Side-chain changes in a minibinder against a BFN domain protein

The binder covers a strand of its target, the loop that follows it, and a neighboring patch of helix and loop. This surface, on a BFN domain-containing protein from Planctomycetota, mixes nonpolar and charged side chains.

Target sequence: MTVQMQLARIIISELTDNQVIYLKEVDGTRQFPIMIGIFEATNIDRRVKNDYVPPRPLTHDLIVNVAESLDATIEQVVISDLSEHTYFAQLHLRTSSGELIEVDARPSDAIAVAVTFDPPLPIFVSEEVLSGATGTSDD

Starting binder, 67 residues: RLRRERFIRGFRRRLRAAGLAEEDVDALSRSYRAYMAGTSRPFTIRARFDLADPARRRPVTLRFNPQ

Structure prediction before any mutation:
């Protein structure tokens, strides 16, 4: 089972090696942070501004162009697993024949791809991951 | 030390004035305490809020010089 989420917050800090984005339920109140690298955070931050248009395709734009050149459409992002402090994501592509292709990605890159679209691609998080990320832990 | 706590209070005050929620203020305060144990070079914090509502988005840039 997956829950639709949306990018709600970005915090970029030189104090830490990792930056923080927050995903929040579209139709609910749960939210959780994902730690990402500075380069991915900066790219996401740039794209959520409404006045930034890069003169040449950036890396995440290039990923979209490559998929489209092969007659595939990137349809959504899924954050499907959390293992040993690492979130796992997939880009879901649809070929011209209707085949679904799941491409492994870091959540940072998957979300960076999602925000190159207007409106952004839908982001889904498995209930297992969301419950684990928002639950109480005594560890 | 009293100097360190004064800096932390000022740091937190600026974050709140900029509109960061208490959960973010607390997390950044923990990182700032650890940072002060090492080097104290100037640094920047950037934030964007309410990304789910493009009409309400609010960018913030804060610069700190802990000298």
């Amino acid at each position: 089972m997956t829950v639709q989420m949306q990018l709600a917050r970005i915090i970029i800090s030189e104090l830490t090696d990792n930056q923080v984005i927050y995903l929040k339920e579209v139709d609910g109140t749960r939210q959780f942070p994902i730690m990402i690298g500075i380069f991915e955070a900066t790219n996401i931050d740039r794209r959520v501004k409404n006045d930034y248009v890069p003169p040449r395709p950036l890396t995440h734009d290039l990923i979209v162009n490559v998929a489209e050149s092969l007659d595939a459409t990137i349809e959504q992002v899924v954050i499907s697993d959390l293992s040993e402090h690492t979130y796992f994501a997939q880009l879901h592509l649809r070929t011209s024949s209707g085949e679904l292709i799941e491409v492994d990605a870091r959540p940072s890159d998957a979300i960076a791809v999602a925000v190159t679209f207007d409106p952004p691609l839908p982001i889904f998080v498995s209930e297992e991951v969301l419950s684990g990320a928002t639950g109480t832990s005594d560890d | 030390r009293l100097r360190r706590e004064r800096f932390i209070r000022g740091f937190r005050r600026r974050l709140r004035a900029a509109g960061l929620a208490e959960e973010d203020v607390d997390a950044l305060s923990r990182s700032y305490r650890a940072y002060m144990a090492g080097t104290s070079r100037p640094f920047t914090i950037r934030a964007r809020f309410d990304l789910a509502d493009p009409a309400r988005r609010r960018p913030v840039t804060l610069r700190f010089n802990p000298q």

All structures and effects on binding here are computed predictions, not measurements. Each mutant is made from the baseline, the best design so far, and compared with it. The first baseline is the starting binder, which cannot be placed on the target with confidence.

True or false: T44Q with I45Y, both in the binder's first strand, would outperform the baseline in binding the target.

Prediction: False, it would underperform. Both side chains grow, and the strand loses two beta-branched residues, a type that generally favors extended structure. Neither design has a reliable pose, so contacts cannot explain the loss.

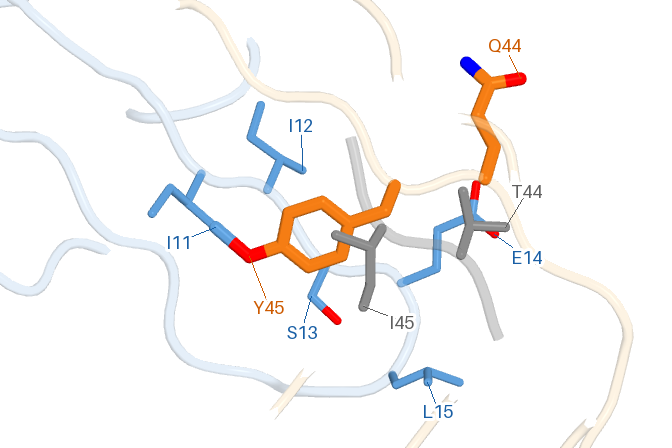
T44Q and I45Y near target I11 to L15, with old side chains gray, new ones orange and target residues blue. Only one of the repeated predictions is pictured each time, with dashes for its possible hydrogen bonds; the text counts only contacts that most of the models share.

Suppose someone swaps in I45Q and the loop change A52N. Is that an upgrade for binding?

Prediction: No, a downgrade. Two nonpolar side chains become polar amides, and the binder's placement stays uncertain. Either change could be responsible.

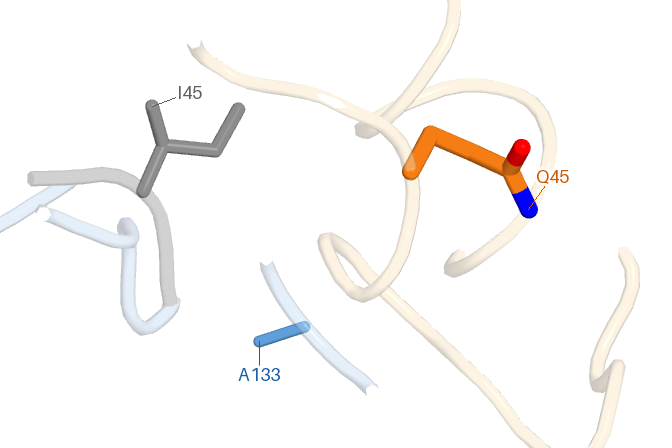
I45Q near target A133, with the old binder laid onto the new pose.

What happens to binding when the binder carries F49D and L51D in the loop after its first strand?

Prediction: Binding probably deteriorates. Aspartate is much harder to bury than phenylalanine or leucine, which may matter, but there is no trustworthy pose to check this against.

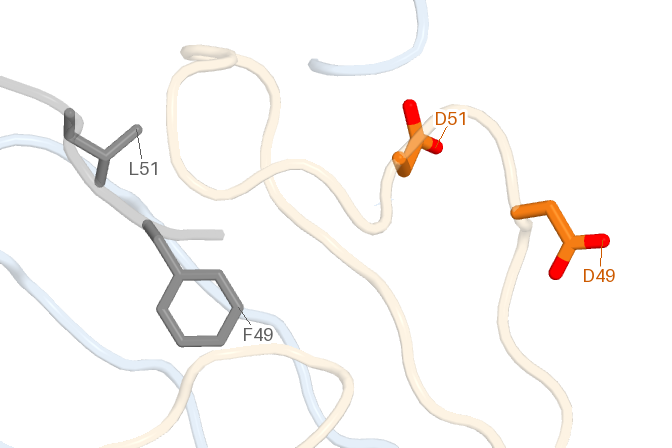
F49D and L51D, with the old binder laid onto the new pose and no target residue close enough to draw.

True or false: A47P, in the first strand, would bind better than the baseline.

Prediction: False, it would do worse. Proline lacks a backbone NH and tends to disrupt strands, a plausible cause, although the complex remains unresolved.

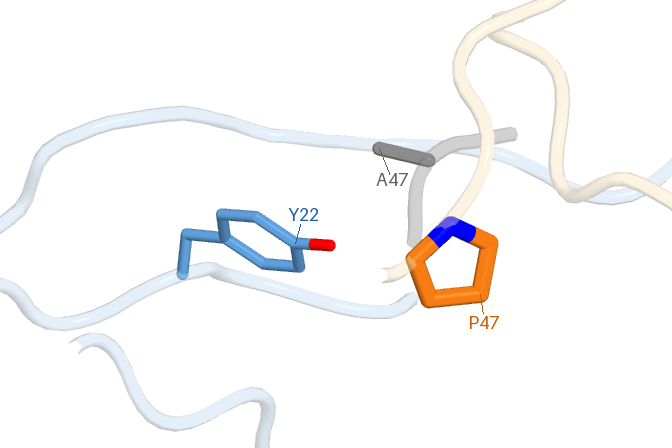
A47P near target Y22, with the old binder overlaid on the new pose.

Suppose A47P comes with the loop change L51Y. Is that an upgrade?

Prediction: No, this is a downgrade too. A larger, aromatic loop residue does not rescue the proline mutant, and no dependable pose emerges.

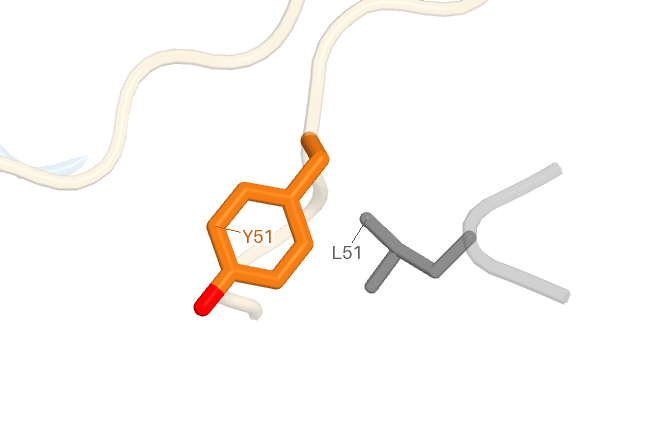
L51Y, with the old binder overlaid on the new pose and no target residue within drawing range.

What happens to binding when the strand carries A47I?

Prediction: Binding probably stays level. Isoleucine suits a strand better than proline does, which may be why it is tolerated. The placement is still uncertain, and the starting binder remains the baseline.

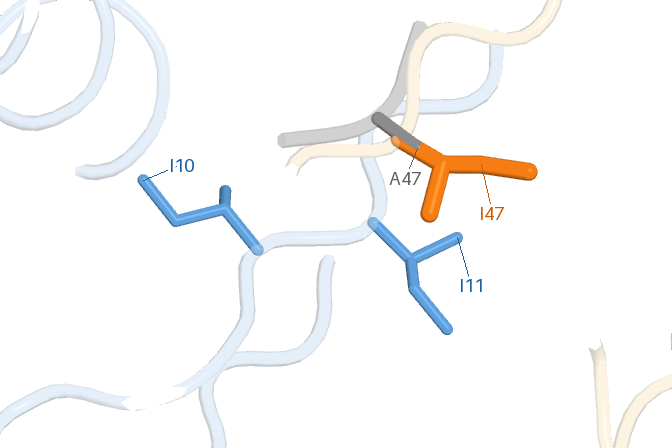
A47I beside target I10 and I11.

True or false: I45F, in the same strand, would outperform the baseline.

Prediction: False, it would fall behind. Every mutant that replaces binder I45 has fared worse, and this one isolates the position. Isoleucine's shape may matter beyond its being nonpolar, though no reliable contacts confirm that.

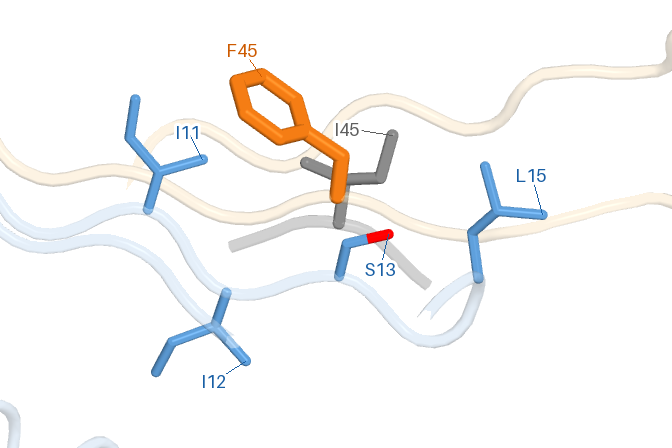
I45F near target I11, I12, S13 and L15.

Suppose someone swaps in Y32A on the binder's second helix. Is that an upgrade?

Prediction: Yes, a large upgrade. The binder now takes a well-defined position, with A32 resting against target L15. A reasonable inference is that tyrosine is too bulky here, while a methyl group lets the helix settle against the leucine. Y32A joins the baseline.

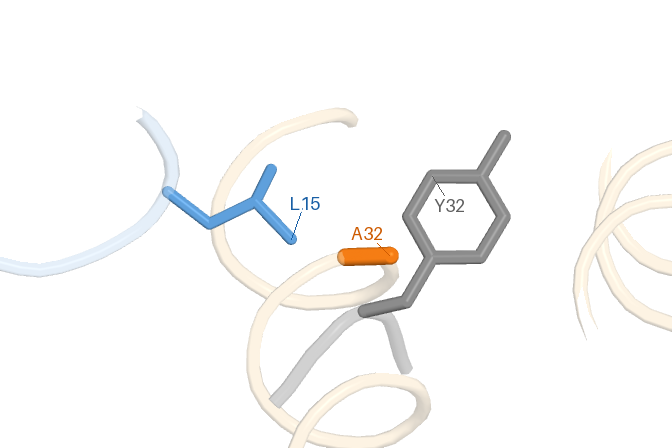
Y32A beside target L15.

What happens to binding when the binder carries L20F in a loop and R48Q in the first strand?

Prediction: Binding probably improves. Binder F20 meets target I11 as the leucine does, but offers a broader nonpolar face. Q48 gives up arginine's salt bridge and packing with target D45 and hydrogen bonds to that side chain instead. It keeps the backbone pairing with target I10, the hydrogen bond to the D45 backbone and the contact with K49.

Elsewhere, binder A47 comes against target I11, and binder R57 hydrogen bonds to the backbone of target V48. Binder T44 loses a hydrogen bond to target E14, and binder R46 ends up near the like charge of target K49. Neither change can take the credit alone, and both are carried forward.

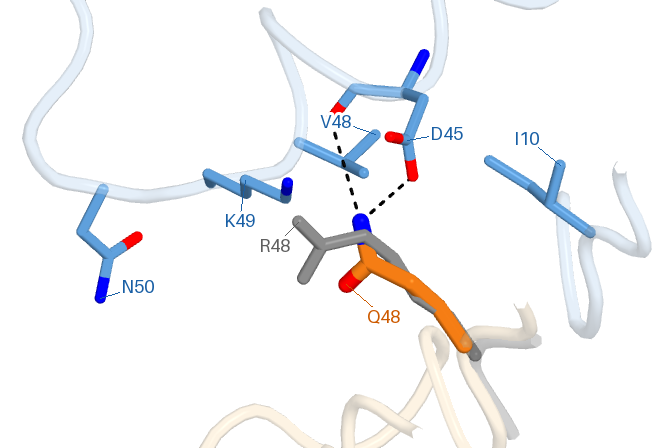
R48Q among target I10, D45, V48, K49 and N50.

True or false: the loop change R57S would improve on this baseline.

Prediction: False, the two would tie. The short serine loses the hydrogen bond to the backbone of target V48 and finds no lasting contact of its own, so that bond seems to contribute little. R57 stays.

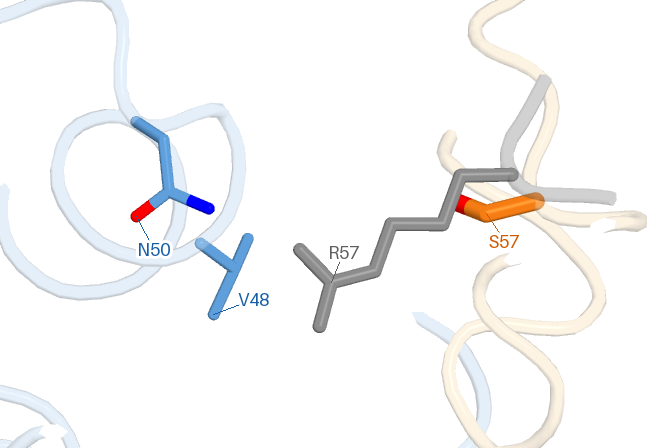
R57S near target V48 and N50.

Suppose someone swaps in D50P, in the loop after the first strand. Is that an upgrade?

Prediction: No, a large downgrade. Binder D50 shares a backbone hydrogen bond with target A8, whereas proline only grazes that residue. A new salt bridge from binder E23 to target R9 and new packing of binder Q48 against target I10 do not compensate. Beyond the lost bond, proline's rigid ring may force an unsuitable shape on the loop.

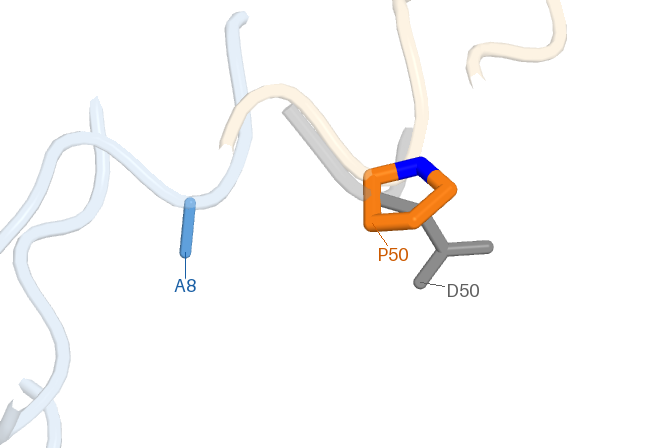
D50P beside target A8.

What happens to binding with R46I in the first strand and A52S in the following loop?

Prediction: Binding probably stays level. Binder I46 keeps the backbone pairing with target I12 but loses arginine's packing against it and the salt bridge to target D45. It also removes a positive charge from beside target K49, so losses and relief may cancel. Binder residue 52 touches target Q6 as either alanine or serine. Neither change is kept.

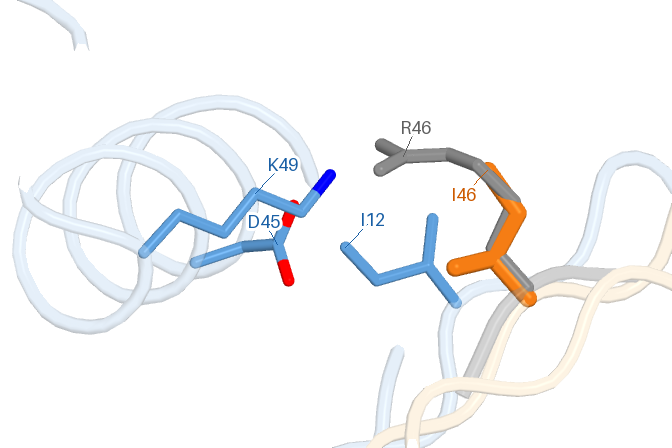
R46I near target I12, D45 and K49.

True or false: Q48H, in the same strand, would outperform the baseline.

Prediction: False, they would be about even. Histidine preserves the backbone pairing with target I10, the hydrogen bond to D45 and the contact with K49. It loses the bond to the D45 backbone and gains packing against target V48, apparently a fair exchange. The baseline is unchanged.

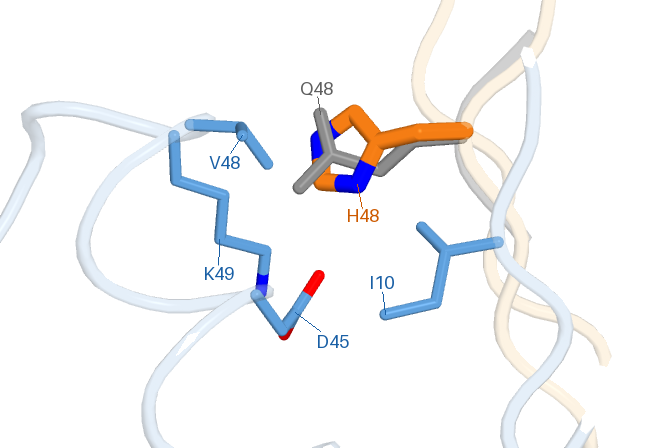
Q48H among target I10, D45, V48 and K49.

Suppose the second helix carries Y35H. Is that an upgrade?

Prediction: No, more of a wash. Either ring lies against target L15, which suggests that the smaller one is enough. Binder A32 loses its contact with L15, and binder D24 its salt bridge to target R9, at no clear net cost. Y35 stays.

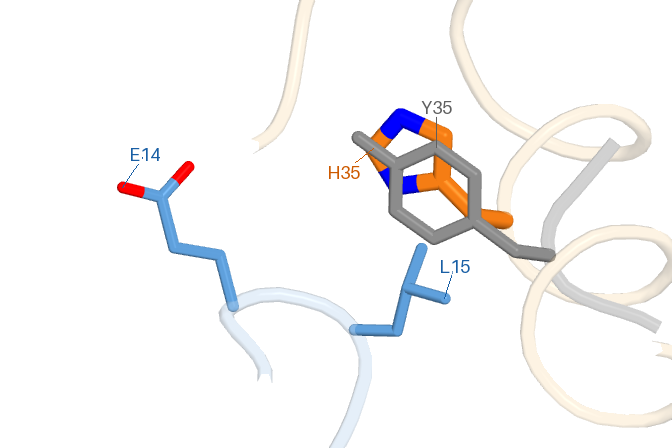
Y35H beside target E14 and L15.

What happens to binding when the binder carries Q48R and F49L, where the strand meets the loop?

Prediction: Binding probably improves. The restored arginine renews the salt bridge with target D45 and keeps the bonds to the I10 and D45 backbones, though it no longer leans on K49. Binder F49 lies against target R9, while the smaller L49 only brushes A8 and R9.

Binder E23 gains a salt bridge to target R9, and binder R46 is no longer close to target K49. Binder L51 loses its contact with R9, and binder D50 its backbone bond to target A8, so that bond alone probably does not explain the D50P result. Better charge pairing may outweigh these losses, but the two changes cannot be judged separately. Both enter the baseline.

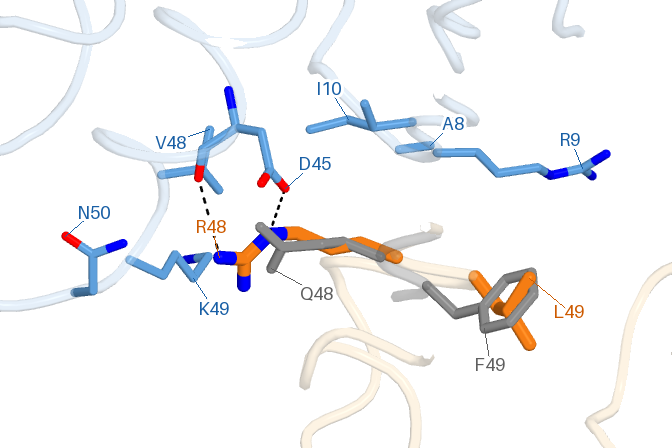
Q48R and F49L near target A8, R9, I10, D45, V48 and K49.

True or false: L28M, on the second helix, would outperform the baseline.

Prediction: False, it would underperform. Both side chains contact target I11. Binder L49 gains a backbone hydrogen bond to target R9, but binder E23 loses its salt bridge to that arginine. The flexible methionine may seat the helix less well than the branched leucine.

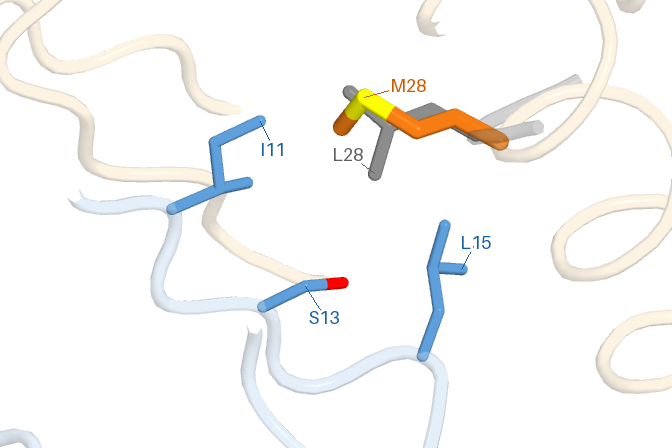
L28M near target I11, S13 and L15.

Suppose someone swaps in two loop changes, F20S and D50S. Is that an upgrade?

Prediction: No, a large downgrade, and the binder no longer has a dependable pose. In the baseline, F20 sits against target I11, while D50 only skims target A8. Losing the nonpolar cover over I11 is a plausible cause, but D50 may help shape its loop, and either change could contribute.

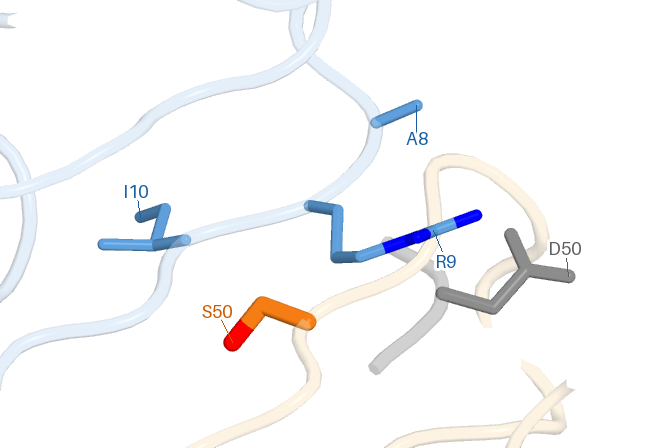
D50S near target A8, R9 and I10, with the mutant laid onto the baseline's pose.

What happens to binding when the loop after the first strand carries L49M?

Prediction: Binding probably deteriorates. Methionine, like leucine, makes only glancing contact with target A8 and R9, and binder L51 gains packing against R9. These contacts do not account for the decline, and L49 stays.

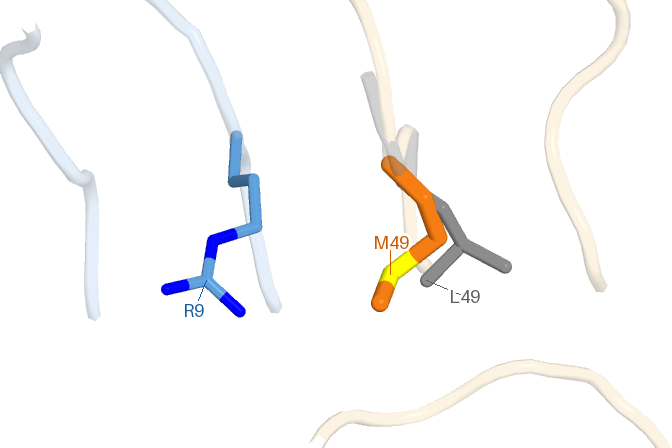
L49M beside target R9.

The best design overall carries L20F, Y32A and F49L, with arginine at position 48 as at the start. It is predicted to bind far better than the starting binder, and its interface is modelled with confidence.

Its sequence: RLRRERFIRGFRRRLRAAGFAEEDVDALSRSARAYMAGTSRPFTIRARLDLADPARRRPVTLRFNPQ

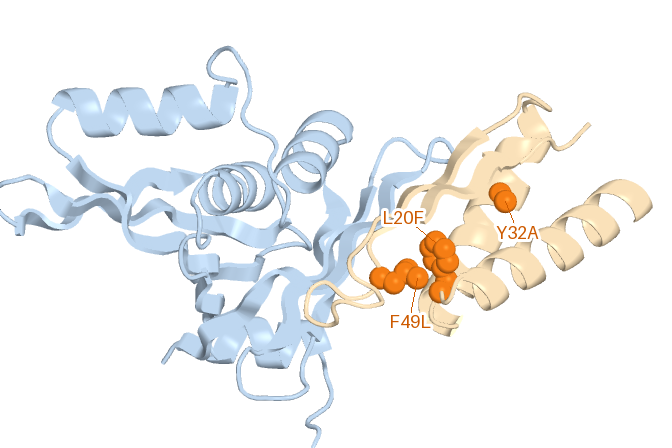
The whole final complex, with the target pale blue, the binder pale orange and side chains that differ from the start as orange spheres.

The predictions favor a binder that pairs its backbone with the target's strand and the adjoining loop. Binder T44, R46, R48 and L51 bond in this way to target E14, I12, I10 and A8, respectively. They also favor mostly nonpolar cover for the side chains along it: binder F20, L28 and A47 on target I11, binder S31, A32, Y35 and F43 around target L15, and binder L51 against target L7, A8 and V48. A small residue at binder position 32 gives the clearest single gain, and leucine is preferred to methionine at 28 and 49.

Complementary charges flank this packing, with binder E23 and D24 facing target R9, and binder R46 and R48 facing target D45. Binder positions 35, 46, 48 and 57 tolerate some variation. The predictions argue against tyrosine at 32, proline at 47 or 50, and serine at 20 and 50 together. With less structural support, they also disfavor replacing binder I45 or putting aspartate at both 49 and 51.